# Fitting a nanobody to the helices of a plasmid stabilization protein

How does a binder grip a surface that mixes exposed hydrocarbon with long polar side chains? The target here, a plasmid stabilization protein from Methylocystis, poses that problem on a mostly helical face. Leucines and alanines offer nonpolar surface to cover, but the charged and polar groups among them are costly to bury without partners.

Target sequence: MIVRYARRAERDLAFILSYLAARSPAGARQVAAHLQASIEFIAENPGGGMATRNPRLFVKVVPKYPYKIFYRLHEQVVEIVHIRHSSRRPWLK

Starting nanobody (VHH): QVQLQESGGGLVQPGGSLRLSCAASGSTVSKYVMGWYRQPPGKQREWVATIWLSGFTVYADSVKGRFAISRDNAKNTVYLQMNDLKPEDTAVYYCNAFRVSSDSWGQGTQVTVSS

This is the structural model for those sequences.
Amino acid sequence: MIVRYARRAERDLAFILSYLAARSPAGARQVAAHLQASIEFIAENPGGGMATRNPRLFVKVVPKYPYKIFYRLHEQVVEIVHIRHSSRRPWLK
Amino acid sequence: QVQLQESGGGLVQPGGSLRLSCAASGSTVSKYVMGWYRQPPGKQREWVATIWLSGFTVYADSVKGRFAISRDNAKNTVYLQMNDLKPEDTAVYYCNAFRVSSDSWGQGTQVTVSS
């Protein structure tokens, strides 16, 4: 399937890569590679993600790294909607 | 097993422009996350820019707005257009092709920004 990036997903990727590359260029390349591989997996296996509470929105957990890729399916297009870091919870107290 | 060859480096005055090229062989650039890195004199190699398989690009803060990475799939080549060059941009510039199973580097091309 054809991959398309929503504007939010583009901003998310730019932030993640800029942040990581400034701290660890080698680590940023590893994360980038796994994100890209996960997006390729979604394009080849669009039903392979988990449905969210929104029935039109799916999620793929990135192997090895704490990222989730949210996407929608259209006729022949996979739309990457946004990418989130899994551990963005505030302190309980 | 992609092989990478950089070119286009040289001596330029501050405020000038250069375009670096990274010609690939043995595989296609469209299969890799492609990037440019640089190593200033006496310093560690640092990240400059990345282009994703989709064509989406991202830049280090120090070059944002001045540098542009691009890809020509027909020529199997990645470019780095460098504008408004500063003495701080002096470095050996390296092209990189990366995916989970491989990490390939070119030999580097010297860029020197000096009056």

Residues are numbered sequentially along each chain, not by an antibody scheme. All structures and binding effects described here were computed, and none is an experimental measurement.

In the starting model, the binder's CDR2 lay against target residues including L13, L17 and Q36, while CDR3 met the helical stretch from R29 to H34. Each candidate was compared with the parent sequence, meaning the best design up to that point.

## 1. L53P

Binder L53, in CDR2, rested against target Q36. Replacing it with proline was predicted to improve binding, and the candidate became the parent sequence. P53 still touched Q36, while binder W52 gained a hydrogen bond to Q36 and binder R99 a salt bridge with target E40. Proline restricts the backbone and may have settled the loop favorably in this context.

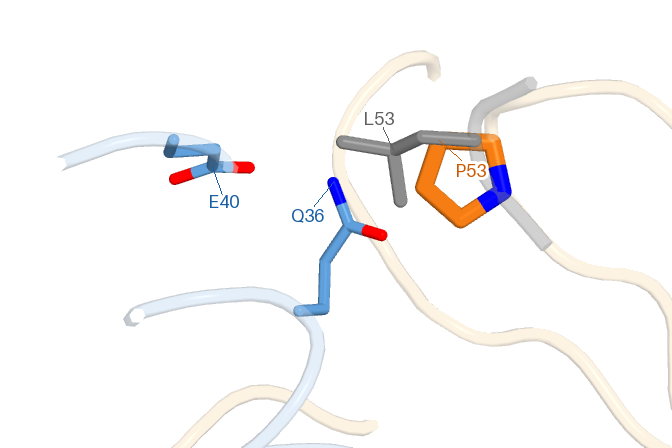
L53P near target Q36 and E40, with the old side chain gray, the new one orange and target residues blue. Throughout, dashed lines are the polar contacts of just the one model drawn; some don't hold up in repeat predictions, and the text doesn't count them.

## 2. F56Y, R99K and V100A

Binder F56 in CDR2 lay against target E10, L13 and A14. In CDR3, R99 paired with target E40, and V100 touched target A33 and H34. The candidate came out far behind in the prediction, with no reliable binding pose. Each change looked conservative, but their separate effects could not be read from this combination.

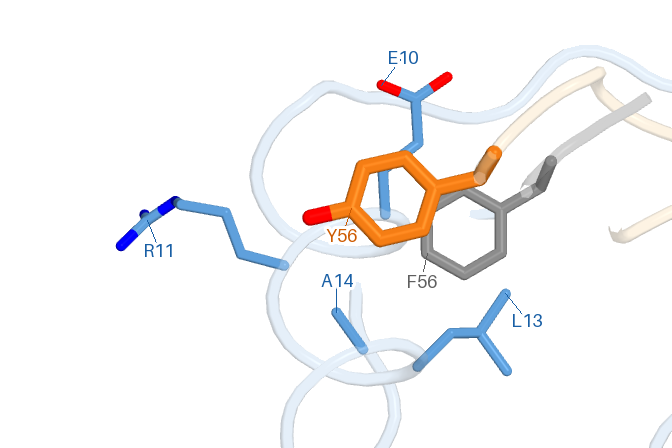
F56Y with target E10, R11, L13 and A14.

## 3. V33I, R99Y and V100L

Binder V33 in CDR1 touched target A32, R99 held the salt bridge to E40, and V100 covered A33 and H34. Together these changes were predicted to impair binding. I33 reached target A33 and Q36 as well as A32, but neither Y99 nor L100 kept a steady contact. The losses in CDR3 may have outweighed the gain in CDR1.

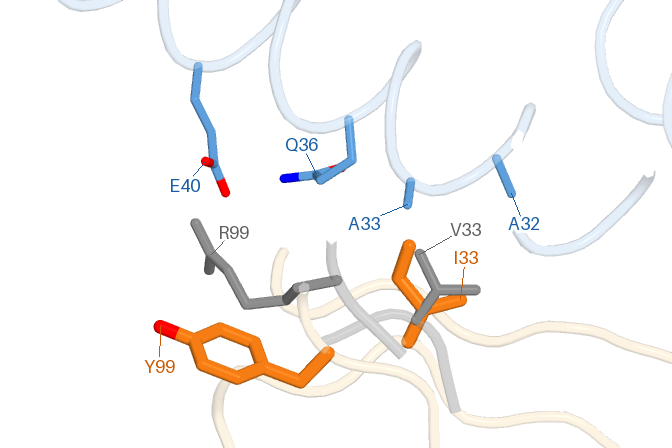
V33I and R99Y with target A32, A33, Q36 and E40.

## 4. F56S

This change exchanged the binder's phenyl ring over target E10, L13 and A14 for a small, polar side chain. The prediction put it far behind the parent sequence, and no convincing pose emerged. Serine probably could not replace the ring's broad nonpolar surface.

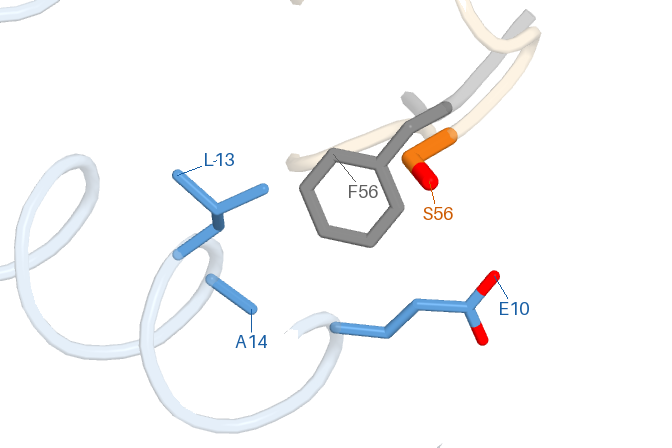
F56S with target E10, L13 and A14.

## 5. V58P, F98I and R99G

Binder V58 in CDR2 sat against target A14, L17 and S18. F98 in CDR3 met target R29, Q30 and A33, and R99 paired with E40. This candidate came out behind in the prediction. P58 lost S18, I98 lost Q30, and G99 only grazed A33; the hydrogen bond from binder W52 to Q36 also disappeared. The interface had thinned in several places, so no single change could be blamed.

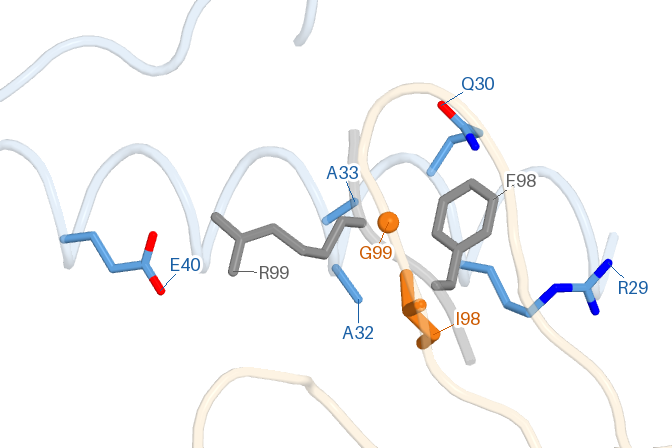
F98I and R99G with target R29, Q30, A32, A33 and E40.

## 6. F56Y

Here the only change was a hydroxyl added to the binder ring that contacted target E10, L13 and A14. It was predicted to impair binding severely, leaving no dependable pose. This change alone could therefore account for candidate 2. Aromatic character was apparently insufficient, perhaps because the site lacked room or a polar partner for the hydroxyl.

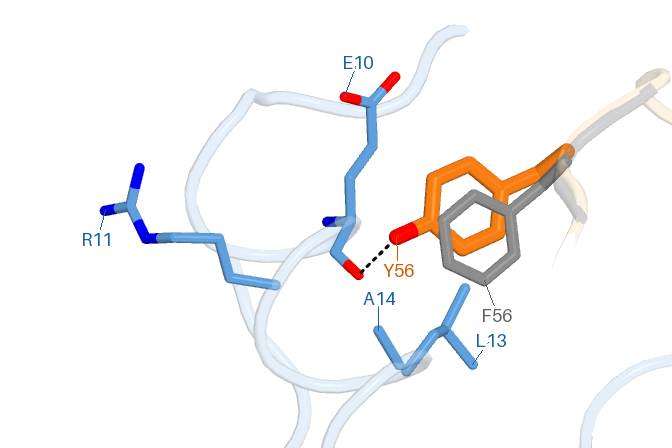
F56Y with target E10, R11, L13 and A14.

## 7. F56D

Aspartate took the place of binder F56, which adjoined target E10, L13 and A14. The candidate fell far behind in the prediction and could not be docked with confidence. Beyond removing nonpolar surface, the change probably brought a negative charge too near E10.

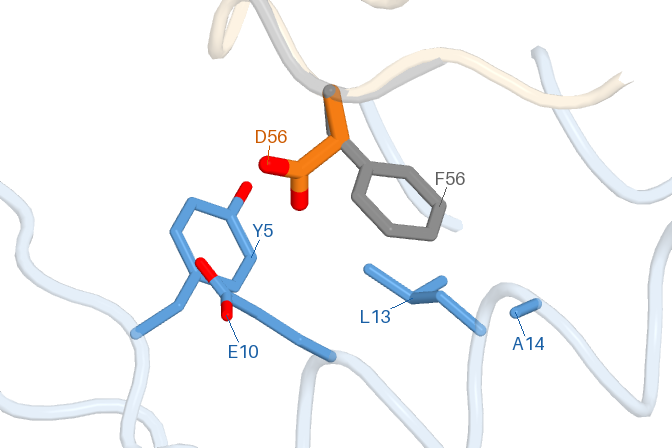
F56D laid onto the parent sequence's pose, with target Y5, E10, L13 and A14.

## 8. R99D

This change reversed the charge of binder R99, the salt-bridge partner of target E40. Predicted binding was essentially unchanged. D99 merely brushed target A33, and the bridge was gone. That pairing evidently contributed little, as can happen when water competes for exposed charges, so its loss was an unlikely explanation for earlier setbacks.

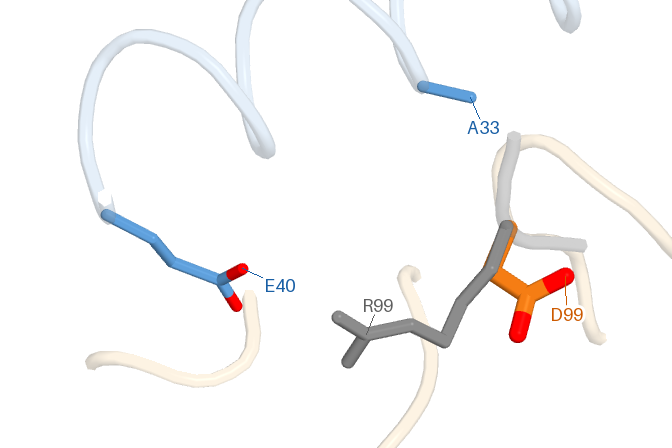
R99D with target A33 and E40.

## 9. F56E

Glutamate, which reaches farther than aspartate, replaced binder F56 beside target E10, L13 and A14. The model predicted a large impairment of binding and found no trustworthy pose. Like tyrosine, serine and aspartate, glutamate introduced a polar group where the site seemed to prefer plain hydrocarbon.

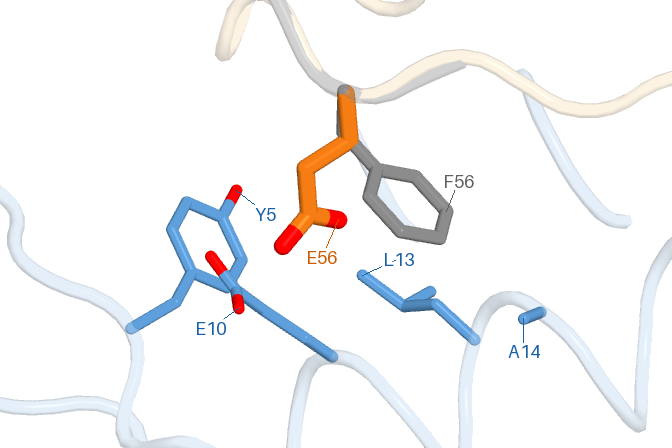
F56E laid onto the parent sequence's pose, with target Y5, E10, L13 and A14.

## 10. K31H, S54T and D103P

Binder K31 in CDR1 made only glancing contact with target E40. S54 in CDR2 touched Y5 on a target strand, and D103 in CDR3 formed a salt bridge with target R29. The combination came out far behind in the prediction, without a well-defined pose. Proline removed a charge and may have distorted CDR3, but the other two changes could also have been responsible.

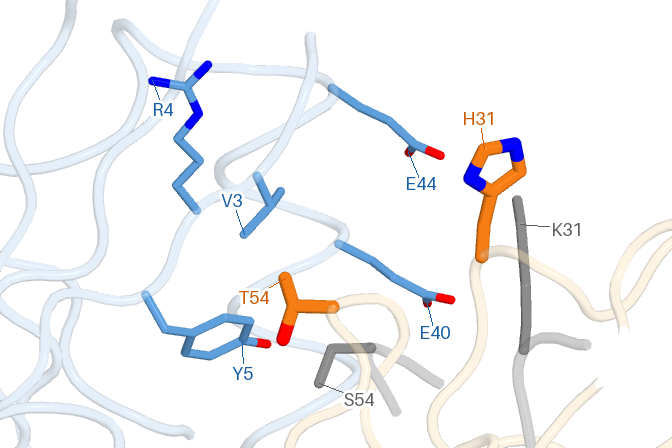
S54T and K31H with target V3, R4, Y5, E40 and E44.

## 11. V58M

Binder V58, nestled against target A14, L17 and S18, became methionine. Predicted binding was greatly impaired, and the pose became uncertain. Both side chains are nonpolar, so shape was the likelier problem: compact valine may fit against this helix where a longer chain cannot.

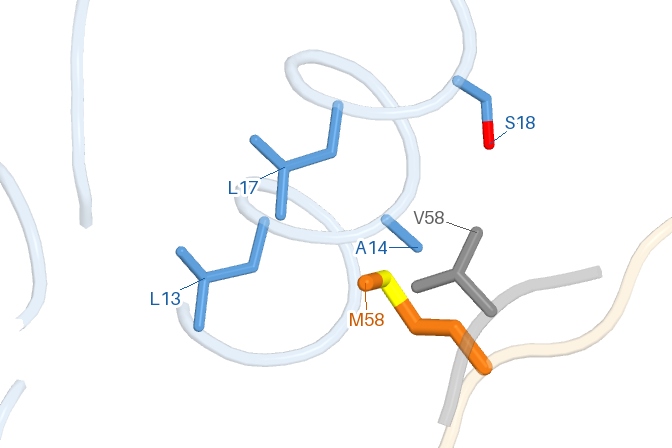
V58M with target L13, A14, L17 and S18.

## 12. P53F, V58T and R99L

These changes affected binder P53 on target Q36, V58 on A14, L17 and S18, and R99 opposite E40. The prediction left this candidate far behind, with no credible pose. Added bulk at 53 or added polarity at 58 were plausible causes, though neither was isolated.

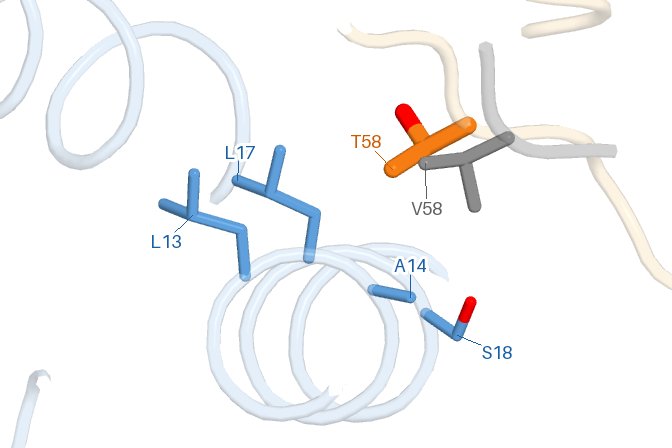
V58T with target L13, A14, L17 and S18.

## 13. V100M

Methionine replaced binder V100, which lay on target A33 and H34. The change was predicted to impair binding sharply, and no pose was well supported. Since leucine had also failed to hold this contact in candidate 3, valine's short, branched shape probably suited the spot.

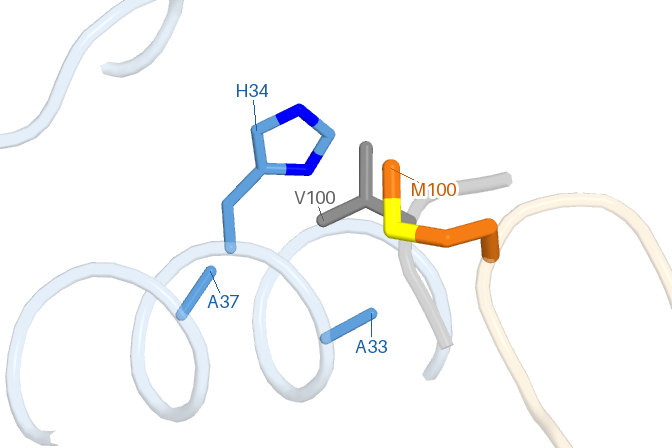
V100M with target A33, H34 and A37.

## 14. W52F

Binder W52 covered target L13, L17, A32 and Q36 and hydrogen-bonded to Q36. The phenylalanine candidate came out ahead in the prediction and became the parent sequence. F52 touched the same residues without the hydrogen bond. Aromatic coverage seemed to matter more than that bond, although the contacts did not explain the gain.

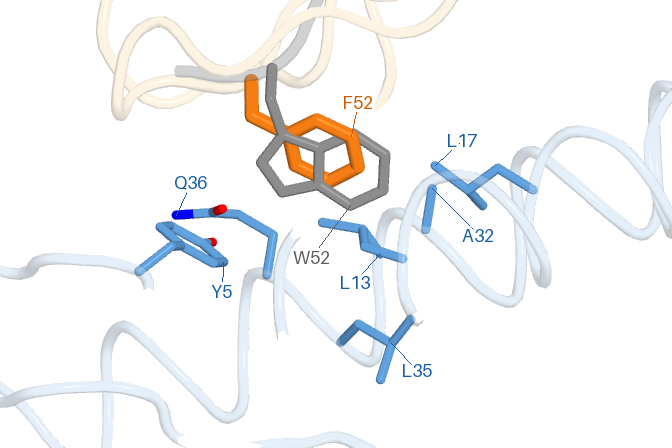
W52F with target Y5, L13, L17, A32, L35 and Q36.

## 15. S101N

Binder S101, in CDR3, had no persistent contact with the target. With asparagine there, the candidate came out about level in the prediction and was not carried forward. N101 found no steady partner either, which likely explained the tolerance. Binder F52 lost touch with target Q36 at no evident cost.

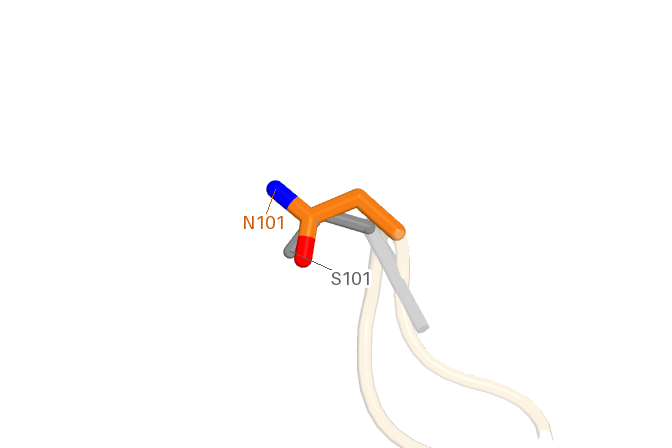
S101N, with no target residue close enough to be drawn.

## 16. F52W, P53L and F98G

Binder F52 contacted target L13, L17, A32 and Q36, P53 touched Q36, and F98 lay across R29, Q30 and A33. These changes, two of which restored starting residues, were predicted to improve binding and gave a new parent sequence.

G98 scarcely touched R29 and A33. W52 covered L13, A32, L35 and Q36, while L53 both contacted Q36 and formed a backbone hydrogen bond to it. Binder W47, in the framework, traded target A21 for A14 and L17. Binder V58 picked up L13 as F56 lost it, and the R99 salt bridge disappeared. Removing the ring at 98, or gaining glycine's flexibility, may have let the nanobody seat differently against the helices.

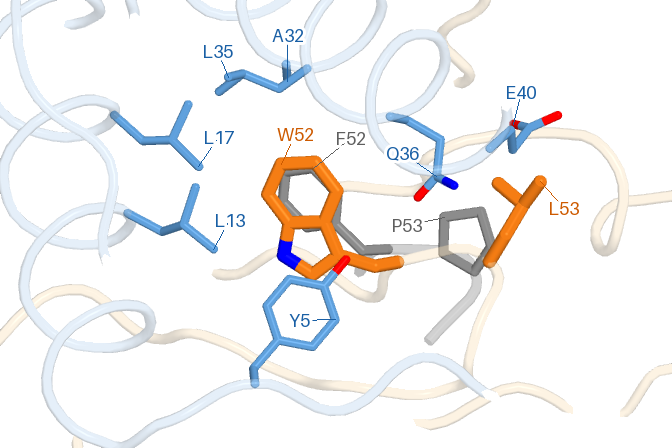
F52W and P53L with target Y5, L13, L17, A32, L35, Q36 and E40.

## 17. W52I

Isoleucine replaced binder W52, which spanned target L13, A32, L35 and Q36. This candidate came out far behind in the prediction. I52 retained only A32, and the pose shifted: binder W47 moved from target A14, L17 and S18 to A21 and P25, while binder V33 gained A33. A flat aromatic ring apparently bridged the helices in a way isoleucine could not.

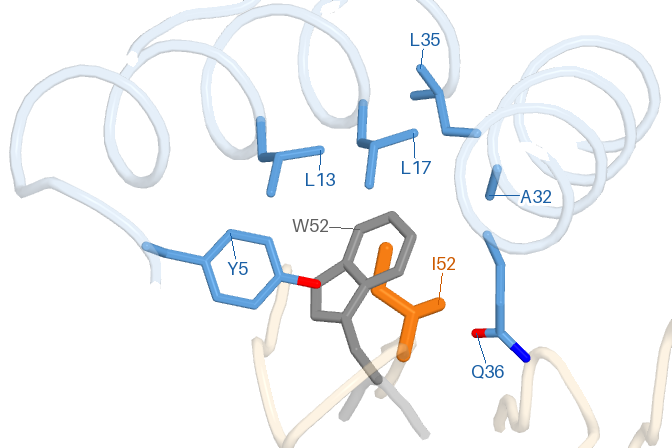
W52I with target Y5, L13, L17, A32, L35 and Q36.

## The resulting design

Candidate 16 was the best overall, with a confidently modelled interface and predicted binding far better than the start.

Final sequence: QVQLQESGGGLVQPGGSLRLSCAASGSTVSKYVMGWYRQPPGKQREWVATIWLSGFTVYADSVKGRFAISRDNAKNTVYLQMNDLKPEDTAVYYCNAGRVSSDSWGQGTQVTVSS

Because L53P and W52F had been reversed, it differed from the start only by F98G. That comparison isolated the change: a side chain with visible target contacts had apparently been holding the design back.

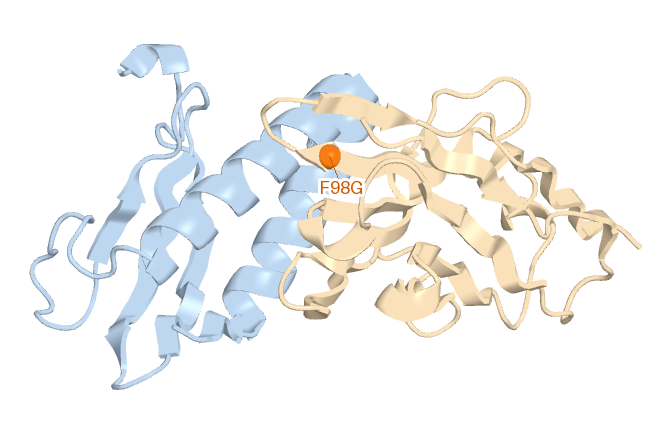
The whole final complex, with the target pale blue, the binder pale orange and the position that differs from the start shown as orange spheres.

## What this target wants from a binder

The predictions favor a nonpolar core with closely fitted shapes. Binder position 52 needs an aromatic ring, tryptophan or phenylalanine, across target L13, A32 and Q36. Position 56 favors phenylalanine, which ended up against target Y5 and E10. Compact valines suit position 58, over L13 and A14, and position 100, over A33 and H34. Leucine or proline can serve at 53 beside Q36, and glycine is favored over phenylalanine at 98, at least alongside W52 and L53.

The final model also placed binder W47 on target A14, L17 and S18, with salt bridges from binder K64 to target E10 and binder D103 to target R29, though none of these was tested alone. Positions 99 and 101 appeared tolerant. The predictions argue against polar or charged groups at 56, longer chains at 58 and 100, and loss of the ring at 52.